# A nanobody against the helix and strand of a receiver protein

The site on this bacterial response regulator receiver protein posed a problem of mixed chemistry. An exposed helix placed acidic side chains among hydrophobic ones, and a neighbouring strand offered backbone hydrogen bonds. A nanobody had to cover the nonpolar patches without leaving buried charges unpaired.

Target sequence: MSSEAGLYKILIMDDQELILESSSELLTILGYDVETSKNGEEAASLFENAYNEGEPFDLVILDLTVPGGMGGVKTLATMKKITSDFKAVVSSGYSNDPIMSDYKNYGFDGVLIKPFKLEVLQETLDKLFRD

Starting nanobody: EVQLVESGGGLVQPGGSLRLSCAASDYDVSKYSVGWYRQAPGKGREFVAAIVKFFDDLYADSVKGRFTISRDNSKNTVYLQMNSLRAEDTAVYYCAALSYGEKFRRYWGQGTQVTVSS

All structures and binding outcomes here were computer predictions, not measurements. Residues are numbered sequentially along each chain, not by an antibody scheme. Every edit was to the binder, and each variant was built on and compared with the best design so far, called the reference.

## CDR1 and CDR2 along the helix

With p.Ser33His and p.Leu58Trp, engagement with the target was predicted to be severely impaired. Binder Ser33 had hydrogen-bonded to target Glu25, while Leu58 had grazed target Leu26, Ile29 and Leu118. The variant had no reliable binding pose. Crowding by the larger rings was plausible, but neither edit could be blamed separately.

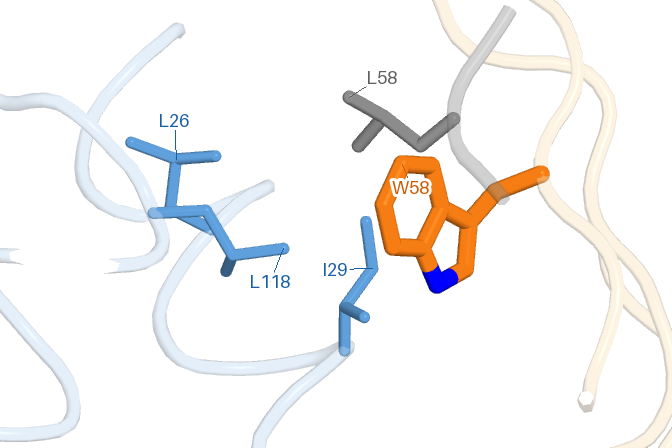
The p.Leu58Trp edit near target Leu26, Ile29 and Leu118, with the old side chain gray, the new one orange and target residues blue. Throughout, dashed lines are the polar contacts of just the one model drawn; some don't hold up in repeat predictions, and the text doesn't count them.

After p.Phe54Leu and p.Arg106Phe, predicted affinity was about the same. Binder Phe54 had covered target Leu18, Glu21 and Ser22, with a backbone hydrogen bond to Glu25. Leucine retained only the Leu18 contact. Binder Phe106 lay against target Thr28 as arginine had, and contacts elsewhere were both gained and lost, so opposing effects may have cancelled.

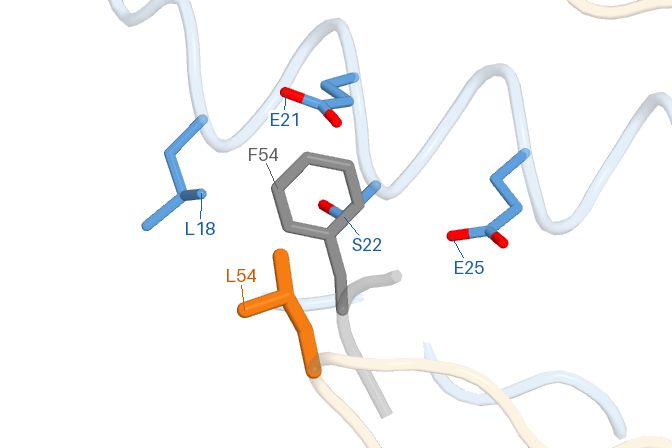
The p.Phe54Leu edit beside target Leu18, Glu21, Ser22 and Glu25.

## CDR3 and its flanking contacts

The edits p.Leu58Asn and p.Leu98Gln greatly loosened the predicted hold, leaving no dependable pose. Binder Leu98 had rested on target Thr28 and Ile29, and Leu58 had also faced nonpolar residues. Amides are costly to bury without hydrogen-bond partners, which could have mattered at either position.

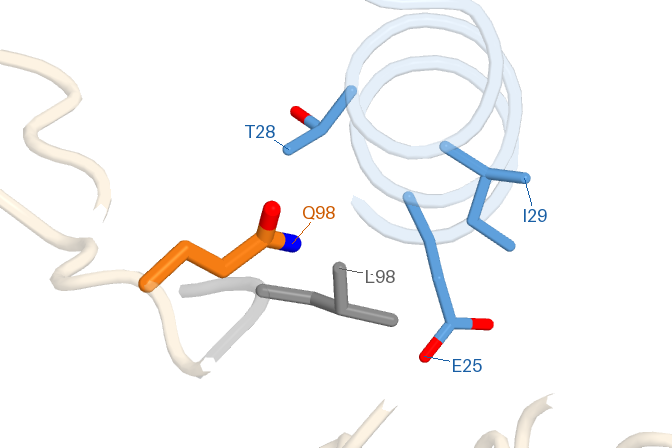
The p.Leu98Gln edit, overlaid on the earlier pose, with target Glu25, Thr28 and Ile29.

The variant carrying p.Leu58Ile and p.Phe104Arg roughly kept the reference's predicted strength. Isoleucine preserved the light hydrophobic contacts at binder position 58. In CDR3, Arg104 still lay against target Ser24, although the backbone hydrogen bond that Phe104 had made to target Val34 disappeared.

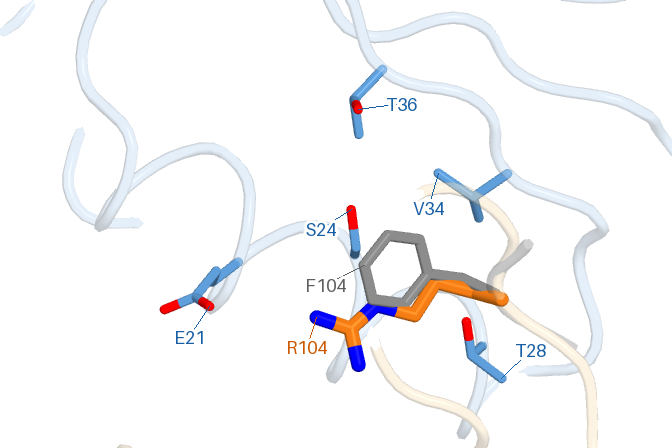
The p.Phe104Arg edit among target Glu21, Ser24, Thr28, Val34 and Thr36.

With p.Phe54Glu and p.Arg106Gln, engagement was expected to suffer badly. No credible pose emerged. Glutamate replaced a binder ring that had sat beside target Glu21 and Glu25, suggesting charge repulsion, though the edit opposite target Thr28 could also have contributed.

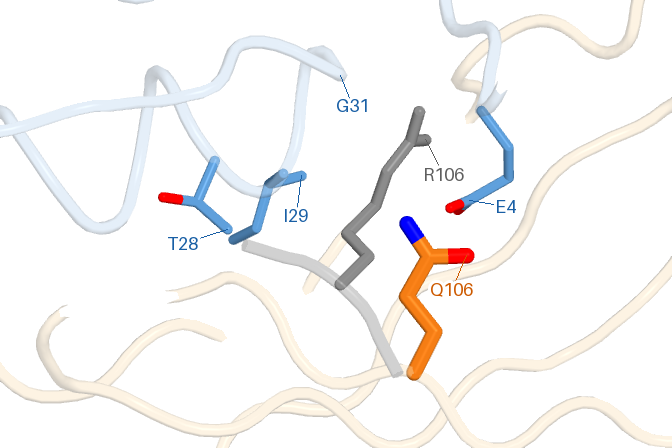
The p.Arg106Gln edit near target Glu4, Thr28, Ile29 and Gly31.

After p.Phe104Thr alone, computed affinity was essentially unchanged. Threonine kept the backbone bond to target Val34, touched Thr28 and replaced packing on Ser24 with a hydrogen bond. Binder Glu102 gained a backbone bond to target Thr36, while binder Arg105 lost its salt bridge to target Asp33. In this reference, position 104 did not appear to need a ring.

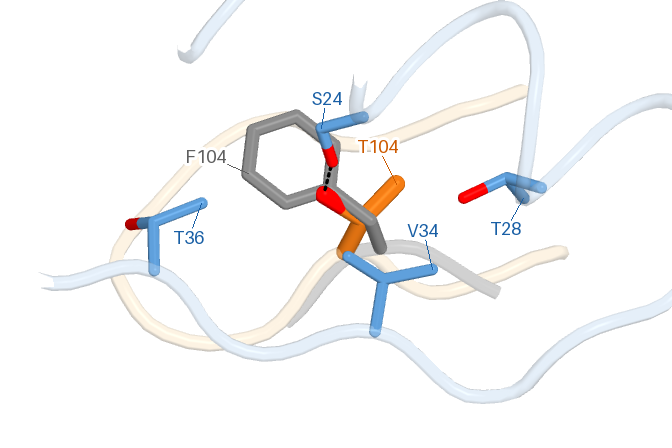
The p.Phe104Thr edit with target Ser24, Thr28, Val34 and Thr36.

The edits p.Lys103His and p.Arg106Leu tightened the predicted hold, and both were carried forward. Binder Lys103 had only brushed target Glu35, and histidine made no persistent contact. Leu106 took over the packing on target Thr28, whose methyl group plausibly suited it. Binder Phe54 and Leu98 gained packing on target Glu25, and binder Lys64 paired with target Glu119. The salt bridge to target Asp33 was lost, as were binder Tyr107's contacts with the target's N-terminus. The benefit could not be assigned to either edit alone.

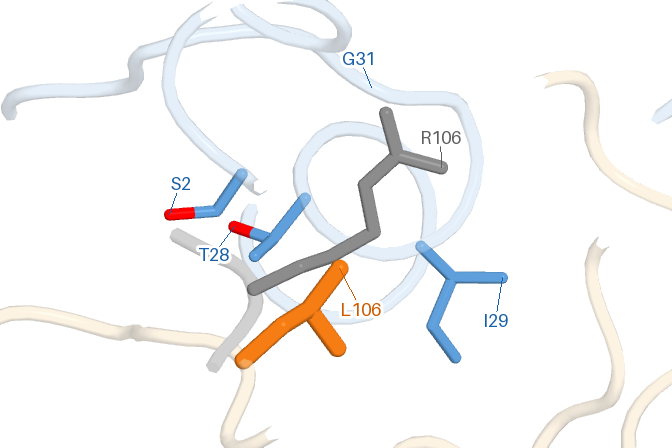
The p.Arg106Leu edit near target Ser2, Thr28, Ile29 and Gly31.

## The loops around target Glu25 and Thr28

The variant with p.Phe55Tyr and p.Leu98Tyr lost predicted strength against the new reference. Binder Phe55 had packed on target Ser22 and Leu26. Tyrosine kept Leu26 and hydrogen-bonded to the backbone of target Phe116, while binder Tyr98 retained leucine's partners, target Glu25 and Thr28. However, the pose shifted. Binder Lys53 gained a salt bridge to target Glu21, but CDR2 lost contacts with Glu21 and Glu25. The added bulk may have displaced the loop.

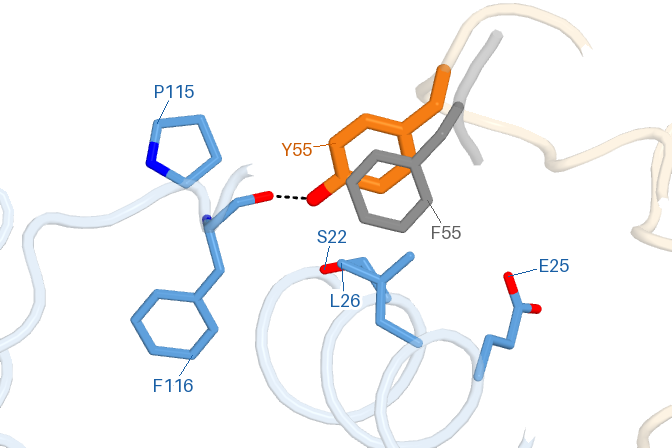
The p.Phe55Tyr edit with target Ser22, Glu25, Leu26, Pro115 and Phe116.

With p.Arg105Phe, engagement was predicted to be preserved. Both side chains only skimmed target Thr28. Since the salt bridge from this position had already gone, the arginine apparently had little left to contribute.

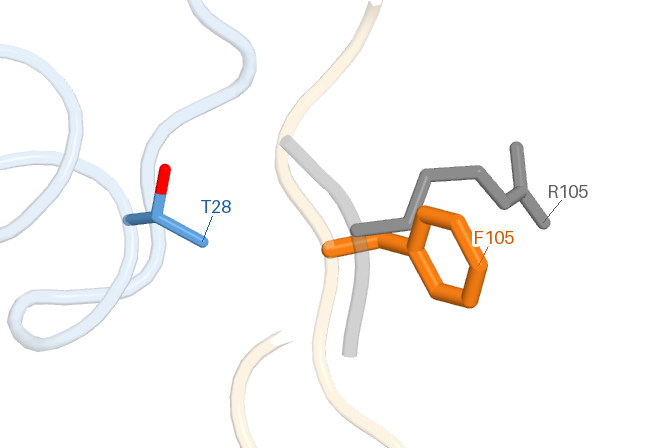
The p.Arg105Phe edit beside target Thr28.

After p.Val52Pro and p.Phe55Gly, predicted affinity was higher, and this variant became the reference. Binder Val52 had packed against target Glu25 and Ile29, which proline touched only lightly. Glycine gave up the ring's contacts with target Ser22 and Leu26. These losses did not explain the gain. Proline restricts a backbone and glycine frees it, so together they may have favored a better loop shape.

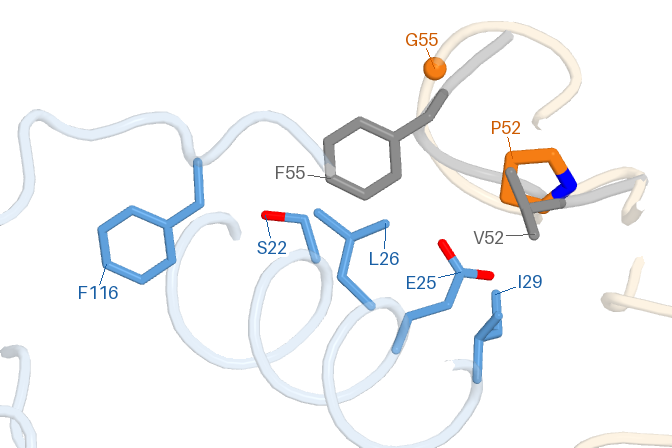
The p.Val52Pro and p.Phe55Gly edits near target Ser22, Glu25, Leu26, Ile29 and Phe116.

The edit p.Ser33Tyr loosened the modelled hold. Binder Ser33 now made only glancing contact with target Glu25 and Ile29. Tyrosine packed against both, but binder Phe104 lost its contact with Glu25. The ring may have intruded on space that CDR3 used better.

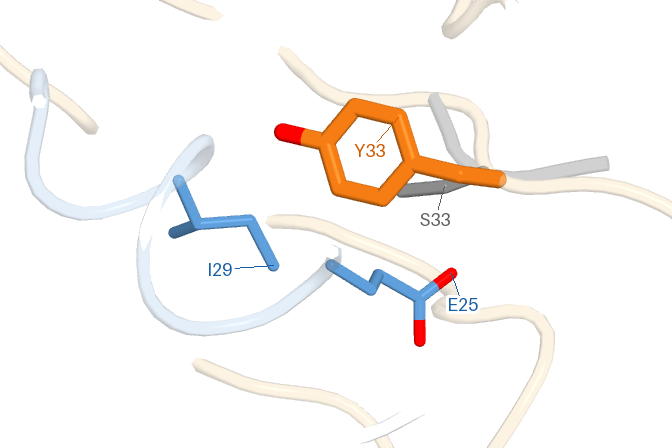
The p.Ser33Tyr edit facing target Glu25 and Ile29.

The variant combining p.Phe54Arg and p.Leu98Ile fell far below the reference in predicted strength and had no trustworthy pose. Binder Phe54 had spanned the target helix from Leu18 to Glu25, and Leu98 had contacted target Glu25 and Thr28. This pair alone could not show which replacement was responsible.

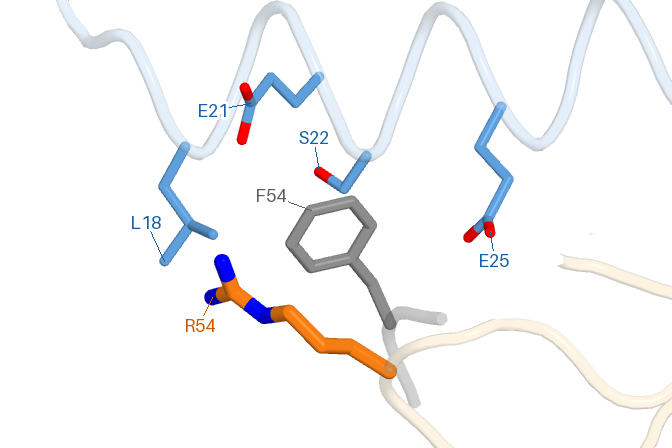
The p.Phe54Arg edit, overlaid on the earlier pose, with target Leu18, Glu21, Ser22 and Glu25.

With p.Leu98Ile alone, engagement was predicted to be enhanced, and the edit was carried forward. Isoleucine kept target Thr28 but released Glu25. Binder Glu102 and Phe104 gained backbone hydrogen bonds to target Thr36 and Val34, respectively, and binder Phe47 reached target Leu118. Branching close to the backbone may have helped align CDR3 with the target strand. The result also implicated Arg54 in the preceding loss.

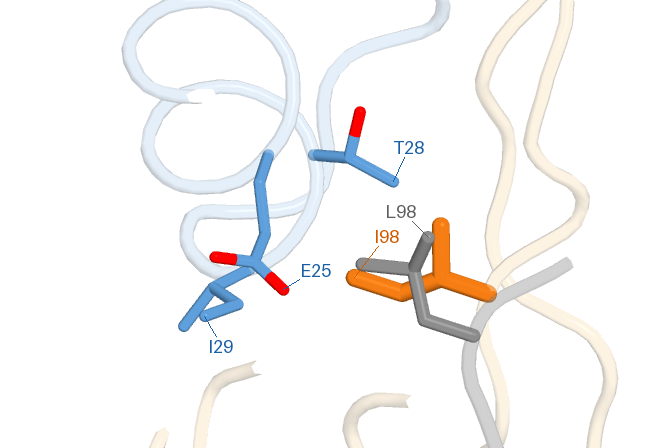
The p.Leu98Ile edit beside target Glu25, Thr28 and Ile29.

## The helix face and the strand edge

After p.Leu58Tyr and p.Phe104Trp, predicted affinity was lower. Tyrosine extended binder position 58 from target Leu118 onto Leu26 and Ile29. Tryptophan kept much of Phe104's footprint and gained packing on target Val34, but lost Thr28 and Thr36. Binder Ser33 bonded to target Glu25 in place of binder Tyr100, and the backbone bond to target Thr36 disappeared. One or both larger rings seemed to have disturbed CDR3.

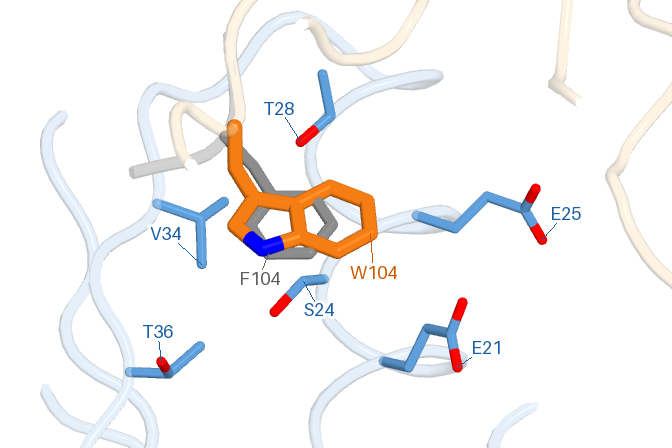
The p.Phe104Trp edit among target Glu21, Ser24, Glu25, Thr28, Val34 and Thr36.

The edits p.Phe54Ile and p.Leu106Trp made the predicted hold much looser. Isoleucine only grazed the target helix, losing Leu18 and the backbone bond to Glu25. Tryptophan added target Ile29 to the Thr28 contact, but CDR3 lost its backbone bonds to target Val34 and Thr36. Poorer helix coverage and a displaced CDR3 were both plausible causes.

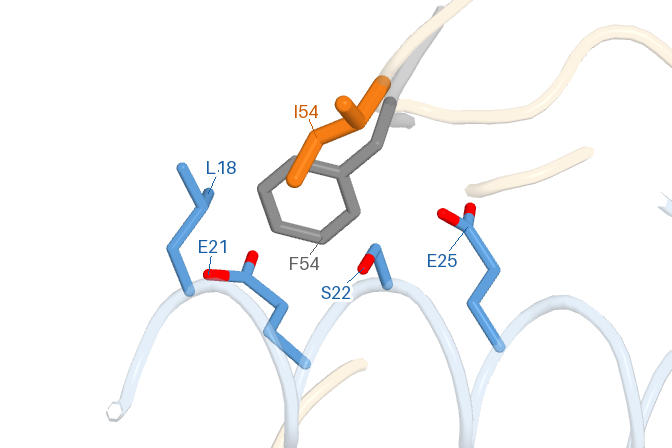
The p.Phe54Ile edit with target Leu18, Glu21, Ser22 and Glu25.

The p.Ser33Gln variant lost much of the reference's predicted strength and yielded no reliable pose. Like histidine and tyrosine, glutamine was larger than the serine facing target Glu25 and Ile29. Limited room was a reasonable inference, although the contacts could not establish it.

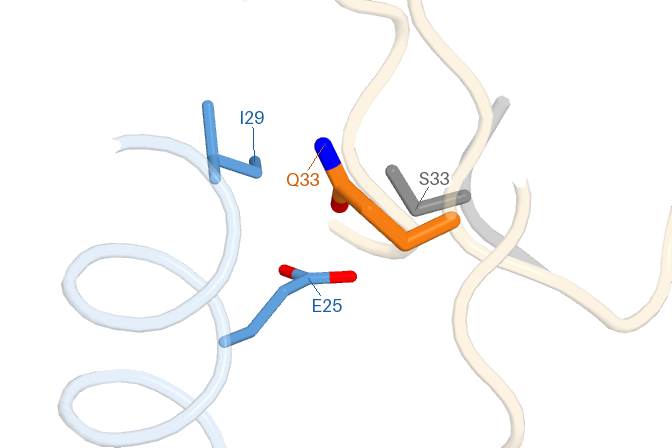
The p.Ser33Gln edit, overlaid on the earlier pose, with target Glu25 and Ile29.

With p.Phe54Arg and p.Phe104His, engagement was predicted to be impaired. Binder Arg54 formed a salt bridge to target Glu21 but gave up the ring's broad packing. His104 retained only target Thr28 and the Val34 backbone bond. Binder Ser33 again replaced Tyr100 at target Glu25, and the bond to target Thr36 was lost. The new charge pair apparently could not offset these losses.

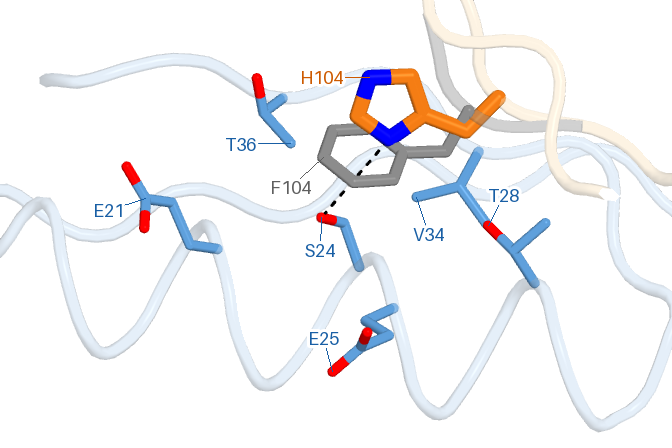
The p.Phe104His edit among target Glu21, Ser24, Glu25, Thr28, Val34 and Thr36.

## The assembled interface

The best design carried p.Val52Pro, p.Phe55Gly, p.Leu98Ile, p.Lys103His and p.Arg106Leu. It was predicted to bind far better than the starting nanobody, with a confidently modelled interface.

Final nanobody: EVQLVESGGGLVQPGGSLRLSCAASDYDVSKYSVGWYRQAPGKGREFVAAIPKFGDDLYADSVKGRFTISRDNSKNTVYLQMNSLRAEDTAVYYCAAISYGEHFRLYWGQGTQVTVSS

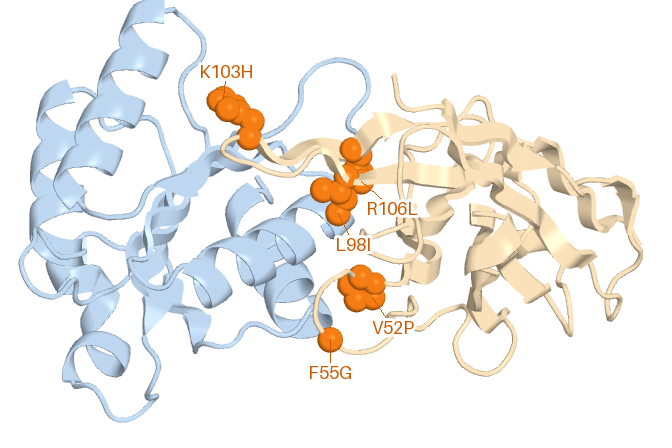
The final complex, with the target pale blue, the binder pale orange and side chains that differ from the start as orange spheres.

The predictions favored broad packing along the target helix, supplied by binder Phe54 and Phe104, and the aliphatic Ile98 and Leu106 against target Thr28. Binder Tyr37, Phe47, Ala50 and Leu58 together covered target Ile29 and Leu118. Target Glu25 took hydrogen bonds from binder Tyr100 and the CDR2 backbone, while binder Lys53 and Lys64 paired with target Glu21 and Glu119. Along the strand, binder positions 102 and 104 bonded through their backbones, and His103 now hydrogen-bonded to target Glu35.

The predictions also favored a small residue at binder position 33 and the proline and glycine pair at 52 and 55. Position 105 tolerated a change of chemistry, as did 104 in the starting design. Judging mostly from paired edits, they disfavored charge at 54, amides or large rings at 58 and 98, and added bulk that cost CDR3 its backbone pairing with the target strand.